# Tuning a nanobody against UPF0102 protein C809_02548

The target is the bacterial UPF0102 protein C809_02548.

Target sequence: MNTRKKGMEYERAAAGYLQRCGVRILEYNYRNRRGEIDLIGKDGEYTVFFEVKYRKDDKKGSPAQAVHFTKQKTICKVADYYRMMHGMGEFAAVRYDVVAIEGENITWYKNAFVHIYT

Starting nanobody, numbered sequentially along the chain: EVQLVESGGGLVQPGRSLTLSCAASGFISSDDAMGWYRQAPGKQRELVAAIIDDETGYADSVKGRFTISRDNAKNSIYLQMNSLRPEDTALYYCARGDHSSGYGYYDYWGQGTQVTVSS

Computed backbone of the complex, before any changes:
């Protein structure tokens, strides 16, 4: 986990990148008592829940390996909360993405993991 | 099977207050999402207020005027509506979603109670 200040810097960089790619950012650091989601945005018809990961010098490994299963579960619980608090319907399009920052490079992995039901 | 029954609607003048009630048959966990929706003629149904655990959320159009609350002992939720405006006129629905299933939507609905704000 990056330090809080450094993590905020990378989240802002990810948001800027996503905005240049046409994503409309809805929330920064969406939190409740169950956890947090780094960014929430609209990508076309999708409401997308983003996890931002920073990797200093490691260009190997998959996006799924970068987000531990326990963290994926937490993100999904917070996403369900968001959906219900915003009245999103049963058929609302949602997606879970990872934005990986490796040195100067930003890589956007769409559909990095699927919704986890509990 | 959960049944939701709304009450407390009526005709009121602008600026006045109403309290809507929703009684649930069957068990409601504090982890379940409960919400109030409204639908005006010719409009889509919209979320007005929601409560999960002790956290609440509101549509921008009602913030500061409406308050959702829950009484677990009575298996009920309420919507306190203050400073009512003609644009609040709608059929108000109580809704429930089983948050523990992780589906993220409301799947049980009441029949609604009419609120009409008119001079």
């Amino acid at each position: 986990m990056n330090t809080r200040k450094k993590g905020m810097e990378y989240e802002r960089a990810a948001a800027g990148y996503l905005q240049r790619c046409g994503v409309r950012i809805l929330e920064y650091n969406y939190r409740n008592r169950r956890g947090e989601i780094d960014l929430i945005g609209k990508d076309g018809e999708y409401t997308v829940f983003f996890e931002v990961k920073y990797r200093k010098d490691d260009k190997k490994g998959s996006p799924a390996q970068a987000v531990h299963f326990t963290k994926q579960k937490t993100i999904c619980k917070v996403a369900d909360y968001y959906r219900m608090m915003h009245g999103m319907g049963e058929f609302a399009a949602v997606r879970y993405d990872v934005v990986a920052i490796e040195g100067e490079n930003i890589t956007w992995y769409k559909n990095a993991f699927v919704h986890i039901y509990t | 099977e959960v049944q939701l029954v709304e009450s407390g609607g009526g005709l009121v003048q602008p600026g006045r207050s109403l309290t809507l009630s929703c009684a649930a048959s069957g068990f409601i966990s504090s982890d379940d999402a409960m919400g109030w929706y409204r639908q005006a003629p010719g409009k889509q149904r919209e979320l007005v207020a929601a409560i999960i655990d002790d956290e609440t959320g509101y549509a921008d159009s009602v913030k500061g005027r409406f308050t959702i609350s829950r009484d677990n002992a009575k298996n009920s939720i309420y919507l306190q509506m203050n400073s009512l405006r003609p644009e609040d006129t709608a059929l108000y629905y109580c809704a429930r979603g089983d948050h523990s299933s992780g589906y993220g939507y409301y799947d049980y609905w009441g029949q609604g109670t009419q609120v009409t704000v008119s001079s």

All structures, and every verdict on whether a substitution helps, hurts or leaves binding alone, are computed rather than measured.

## Step 1: What does G57N do in CDR2?

Result: G57N is predicted to stabilize the complex. Glycine only grazes target M85, whereas asparagine rests against it and hydrogen bonds to its backbone. That gain seems to outweigh losses elsewhere: binder L47 no longer packs against M85, and binder D54 loses its salt bridge to target R33. This variant becomes the template, the best design so far and the base for further substitutions.

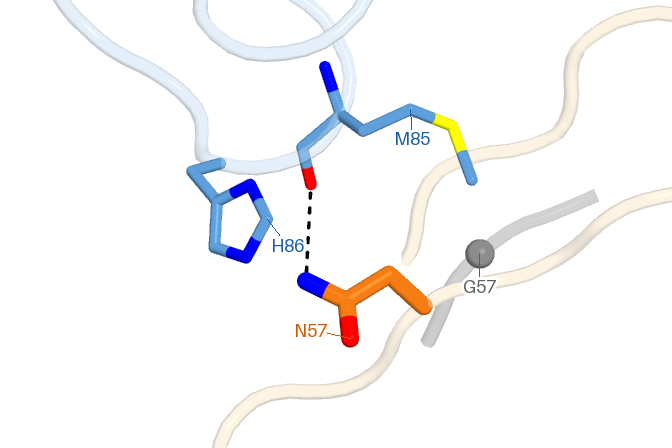
G57N beside target M85 and H86, with the old side chain in gray, the new one in orange and target residues in blue. These views use one predicted model apiece and draw its polar contacts as dashes; the text follows the consensus of the predictions, so the two can differ.

## Step 2: How does A33K fare in CDR1?

Result: A33K is predicted to impair binding severely. The binder's alanine sits against target M84, and with lysine there is no reliable model of the complex. A long, charged side chain probably cannot fit where a methyl group meets methionine. The template keeps alanine.

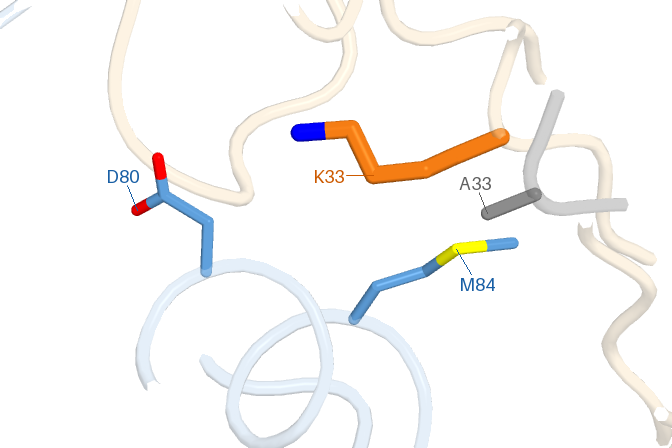
A33K with target D80 and M84.

## Step 3: What happens with G97Y in CDR3?

Result: The G97Y variant is predicted to bind far more weakly. Glycine lies just within reach of target M84, and the tyrosine variant cannot be placed on the target with confidence. There may simply be no room for a ring, and glycine stays.

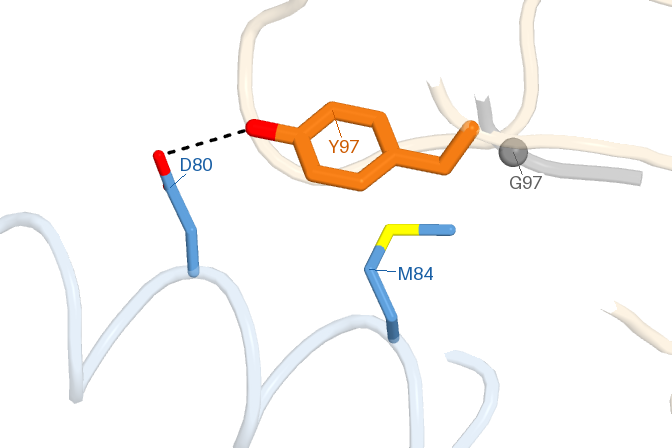
G97Y near target D80 and M84.

## Step 4: Does T56L in CDR2 change binding?

Result: T56L is predicted to destabilize the complex. Threonine and leucine both make only marginal contact with target M85, so the contacts do not explain the difference. The template is unchanged.

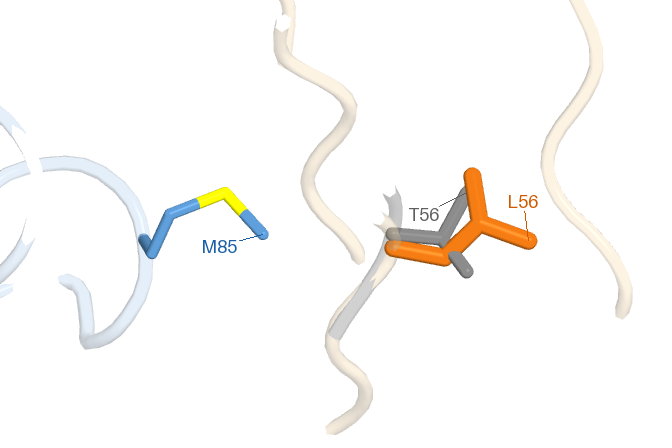
T56L next to target M85.

## Step 5: What is the effect of I52F in CDR2?

Result: With I52F, the nanobody is predicted to bind more tightly. Isoleucine lies against target Y81 and M85, and phenylalanine keeps both while extending to target N32 and R33. The broad ring likely covers this surface more fully.

Nearby, binder D31 gains packing with target R34 and a backbone hydrogen bond to Y81. Binder E55 moves its hydrogen bond from Y81 to target Y30, and binder D53 gives up its salt bridge to R34. I52F joins G57N in the template.

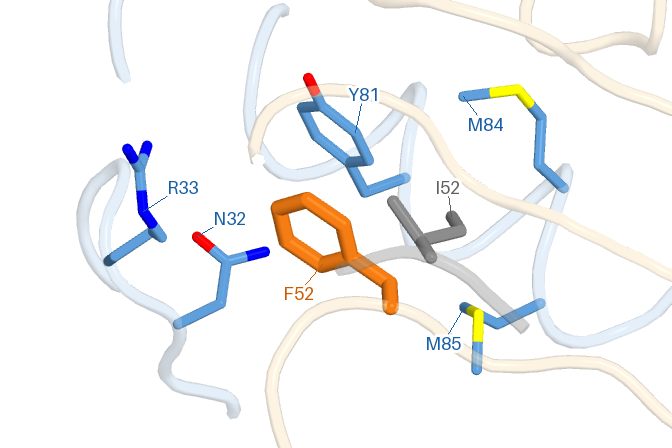
I52F among target N32, R33, Y81, M84 and M85.

## Step 6: How does CDR3 respond to H99L?

Result: H99L is predicted to impair binding. Histidine rests on target K77 and Y81. Leucine touches these and target R34 too, while binder D31 loses its packing with R34. A flat aromatic ring may suit this patch better than a branched aliphatic group. Histidine is retained.

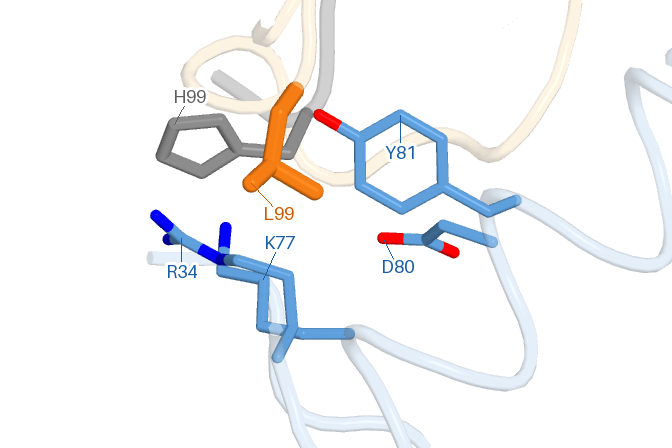
H99L with target R34, K77, D80 and Y81.

## Step 7: What does D31I do in CDR1?

Result: The D31I variant is predicted to bind more weakly. In the template, this aspartate forms salt bridges with target R33 and R34 and packs against R34. Isoleucine preserves only the backbone hydrogen bond to target Y81, and binder F52 also loses its packing with R33. Removing a negative charge beside the arginines is the likely cost, and aspartate stays.

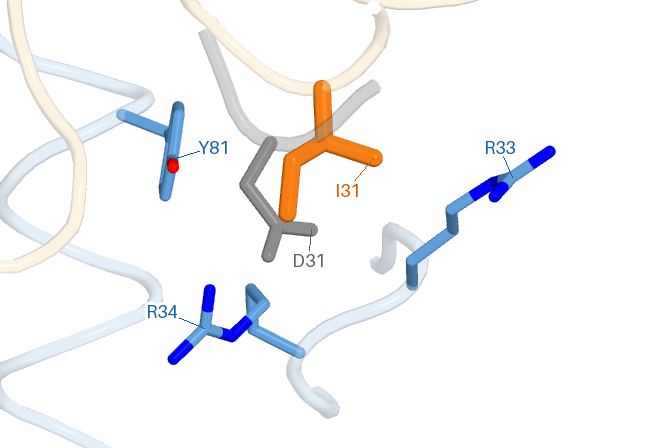
D31I beside target R33, R34 and Y81.

## Step 8: What follows from D53G in CDR2?

Result: D53G is predicted to leave binding about the same. Aspartate leans on target R33, which glycine hardly reaches, and binder D31 also loses its salt bridge to that arginine. These particular contacts appear to be dispensable. With no clear gain, the template keeps D53.

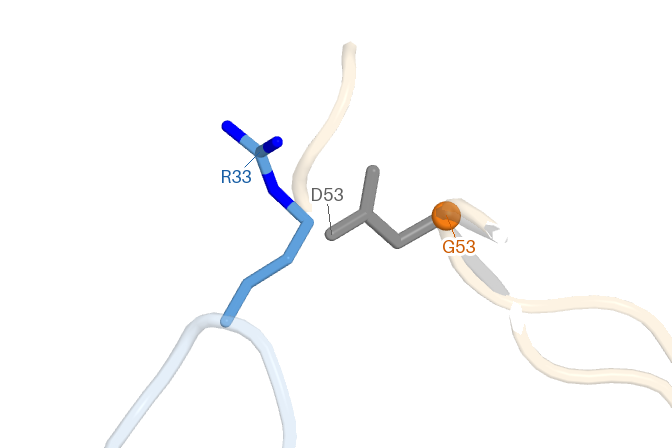
D53G next to target R33.

## Step 9: How does N57F compare with the template?

Result: N57F is predicted to destabilize the complex. Phenylalanine lies against target M85 and H86 but cannot make asparagine's hydrogen bond to the M85 backbone. Binder D31 also stops packing against target R34. The added nonpolar contact seems a poor trade for the hydrogen bond, and N57 remains.

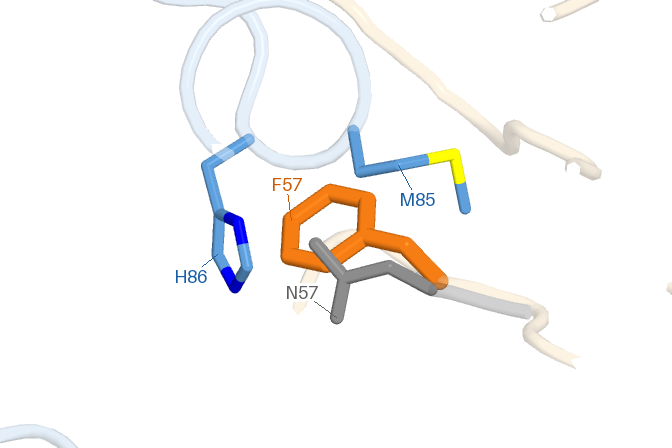
N57F with target M85 and H86.

## Step 10: What about N57Y?

Result: N57Y is also predicted to impair binding. Tyrosine meets target M85 and H86 as phenylalanine does, and its hydroxyl does not restore the bond to the M85 backbone. No contact is lost elsewhere, which points more directly to that bond as the cause. The template stands.

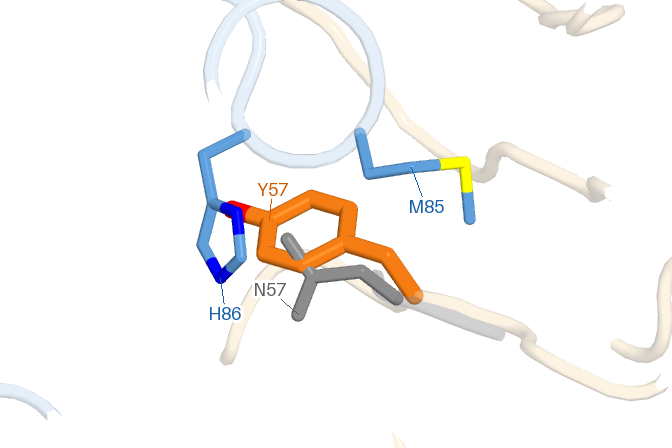
N57Y beside target M85 and H86.

## Step 11: What happens with F52R?

Result: F52R is predicted to destabilize the complex greatly. Phenylalanine spans target N32, R33, Y81 and M85, while arginine yields no trustworthy binding arrangement. Plausibly, it both sacrifices the ring's packing and brings a positive charge close to target R33 and R34. Phenylalanine is kept.

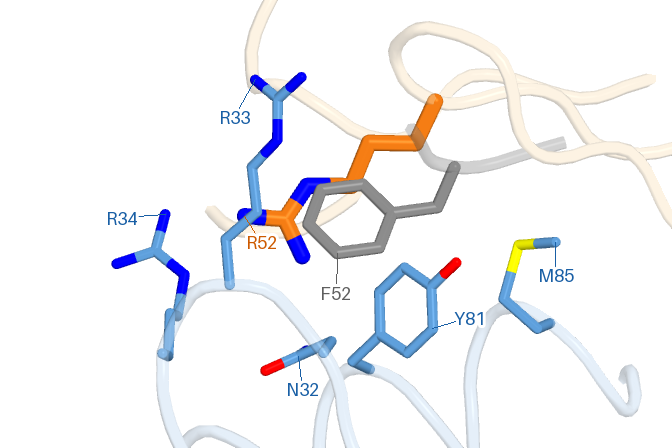
F52R among target N32, R33, R34, Y81 and M85.

## Step 12: Does S30D in CDR1 alter binding?

Result: Predicted binding is essentially unchanged by S30D. Serine's hydrogen bond to target R33 becomes a salt bridge, while binder D31 loses its packing with target R34. The changes may cancel, or another acid may add little where D31 already pairs with R33. Serine stays in the template.

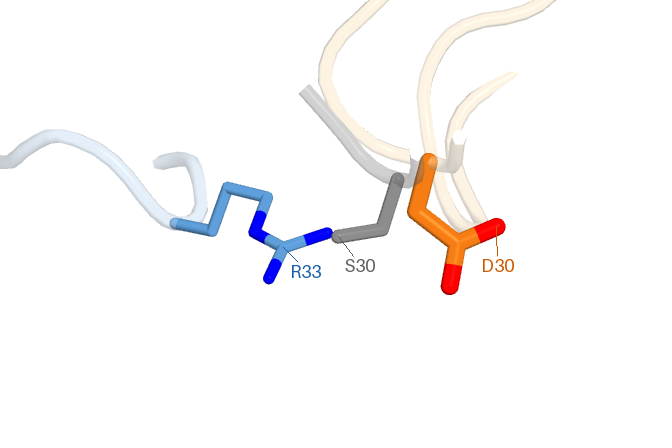
S30D next to target R33.

## Step 13: How does I51G fare in CDR2?

Result: The I51G variant is predicted to bind about as tightly as the template. Neither residue does more than brush target M85, so there is little direct contact to lose. Elsewhere, binder D53 gains a hydrogen bond to the backbone of target R33, and binder D31 loses its packing with target R34. The substitution is not carried forward.

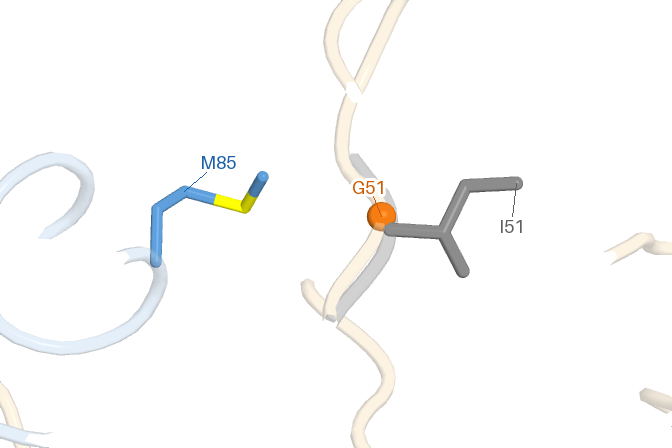
I51G near target M85.

## Step 14: What does Y105M do in CDR3?

Result: Y105M is predicted to improve binding. Tyrosine rests against target E90, whereas methionine contacts both G89 and E90, perhaps because a flexible chain follows this loop more closely than a rigid ring can.

Changes elsewhere may contribute. Binder H99 gains a hydrogen bond to target T118 and binder D53 gains one to the backbone of target R33, although binder D31 loses its packing with target R34. The template now carries G57N, I52F and Y105M.

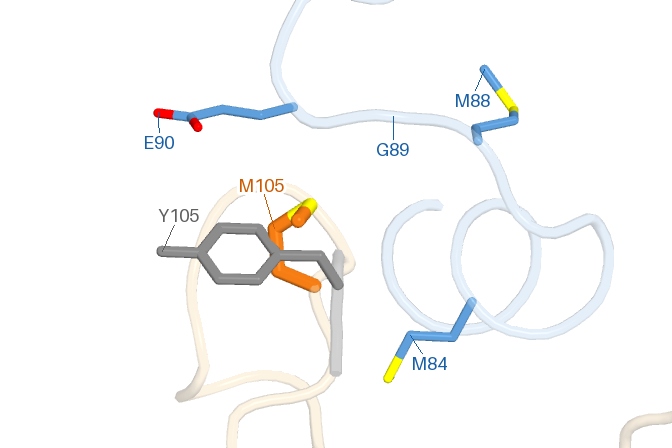
Y105M with target M84, M88, G89 and E90.

## Step 15: What is the effect of E55V in CDR2?

Result: With E55V, the nanobody is predicted to bind more weakly. Glutamate hydrogen bonds to target Y30 and lies along both Y30 and M85. Valine, shorter and nonpolar, only skims M85. Binder N57 gains packing with M85, but binder D53 loses its bond to the backbone of target R33. Glutamate's reach and polar tip both seem useful, and it is retained.

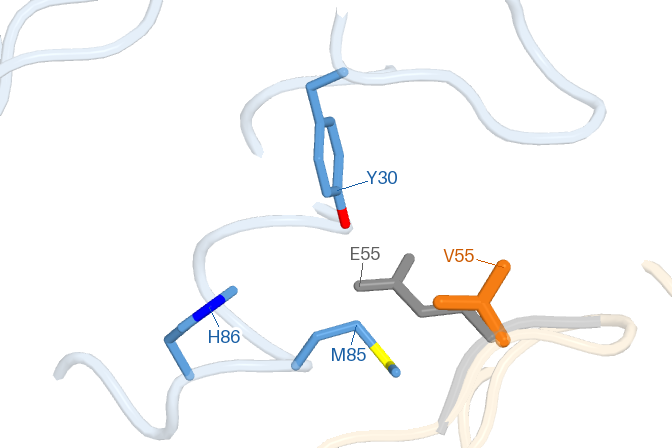
E55V beside target Y30, M85 and H86.

## Step 16: How does H99W compare with the template?

Result: H99W is predicted to make little difference to binding. Tryptophan keeps histidine's contacts with target K77 and Y81, reaches target R34, and replaces the hydrogen bond to target T118 with packing. Binder N57 gains packing with target M85, while binder D53 loses its hydrogen bond and packing with target R33. Together with H99L, this suggests a preference for an aromatic ring, with no benefit from a bigger one. The template keeps histidine.

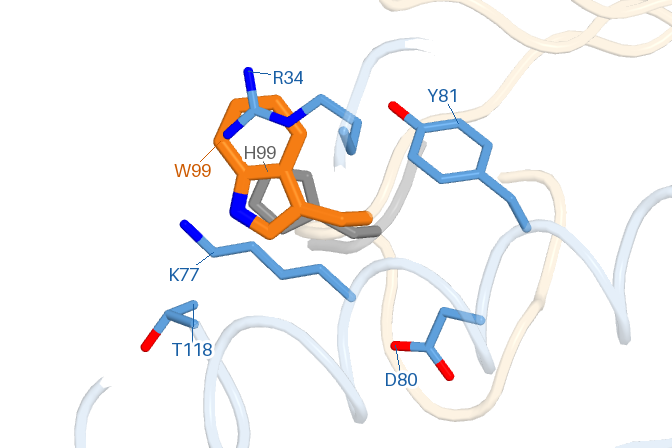
H99W among target R34, K77, D80, Y81 and T118.

## Step 17: What follows from N57M?

Result: N57M is predicted to destabilize the complex. Like the aromatic residues tried here, methionine settles against target M85 and H86 without bonding to the M85 backbone. Binder H99 also loses its hydrogen bond to target T118. Even a flexible nonpolar chain apparently cannot stand in for the amide, so asparagine stays.

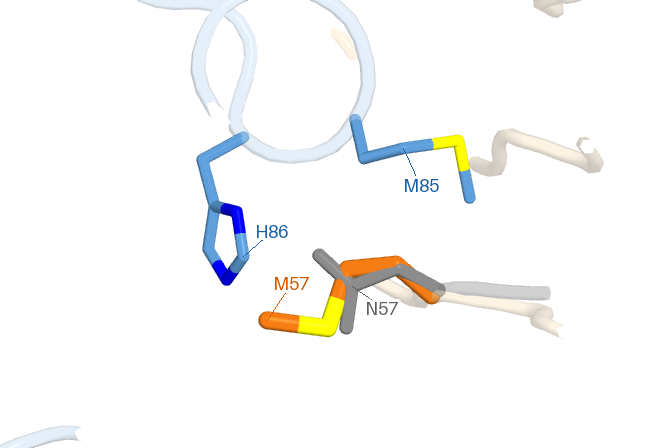
N57M with target M85 and H86.

## Step 18: Does S100T in CDR3 change binding?

Result: S100T is predicted to leave the stability of the complex about the same. Serine and threonine both sit at the fringe of target T118, where the extra methyl group finds no new contact. The template is unchanged.

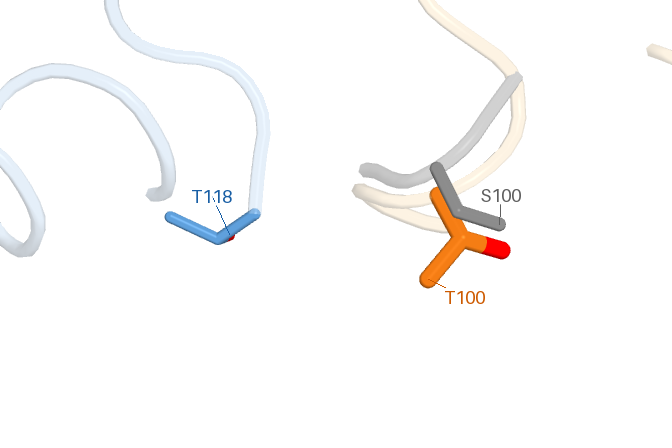
S100T next to target T118.

## The final design

The best design overall is the template from step 14, carrying G57N, I52F and Y105M. It is predicted to bind far more tightly than the starting nanobody, with moderate confidence in the modelled interface.

Final sequence: EVQLVESGGGLVQPGRSLTLSCAASGFISSDDAMGWYRQAPGKQRELVAAIFDDETNYADSVKGRFTISRDNAKNSIYLQMNSLRPEDTALYYCARGDHSSGYGMYDYWGQGTQVTVSS

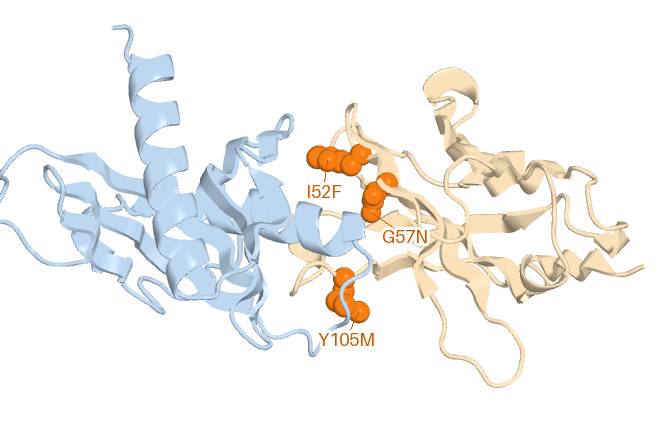
The whole final complex, with the target in pale blue, the binder in pale orange and the side chains that differ from the start as orange spheres.

## What this target wants from a binder

The predictions favor close nonpolar packing on the target helix bearing Y81, M84 and M85. Phenylalanine is the best residue tried at binder position 52, where it links that helix to target N32 and R33. Near M84, small residues are favored at binder positions 33 and 97. Binder L47, A50, Y103, G104 and Y106 also engage this helix, though none is varied here.

Around that core, the predictions favor well-placed polar groups on the binder: asparagine at 57 for the backbone of target M85, aspartate at 31 for target R34, and glutamate at 55 for target Y30. In CDR3, they favor histidine or tryptophan over leucine at 99, and methionine over tyrosine at 105, against target G89 and E90. Binder positions 30, 51, 53 and 100 each tolerate the substitution tried.

The changes most strongly disfavored are bulky residues at binder positions 33 and 97 and arginine at 52. The predictions also argue against leucine at 56, and against trading the polar side chains at 31, 55 and 57 for hydrophobic ones, even where the replacement touches more of the target.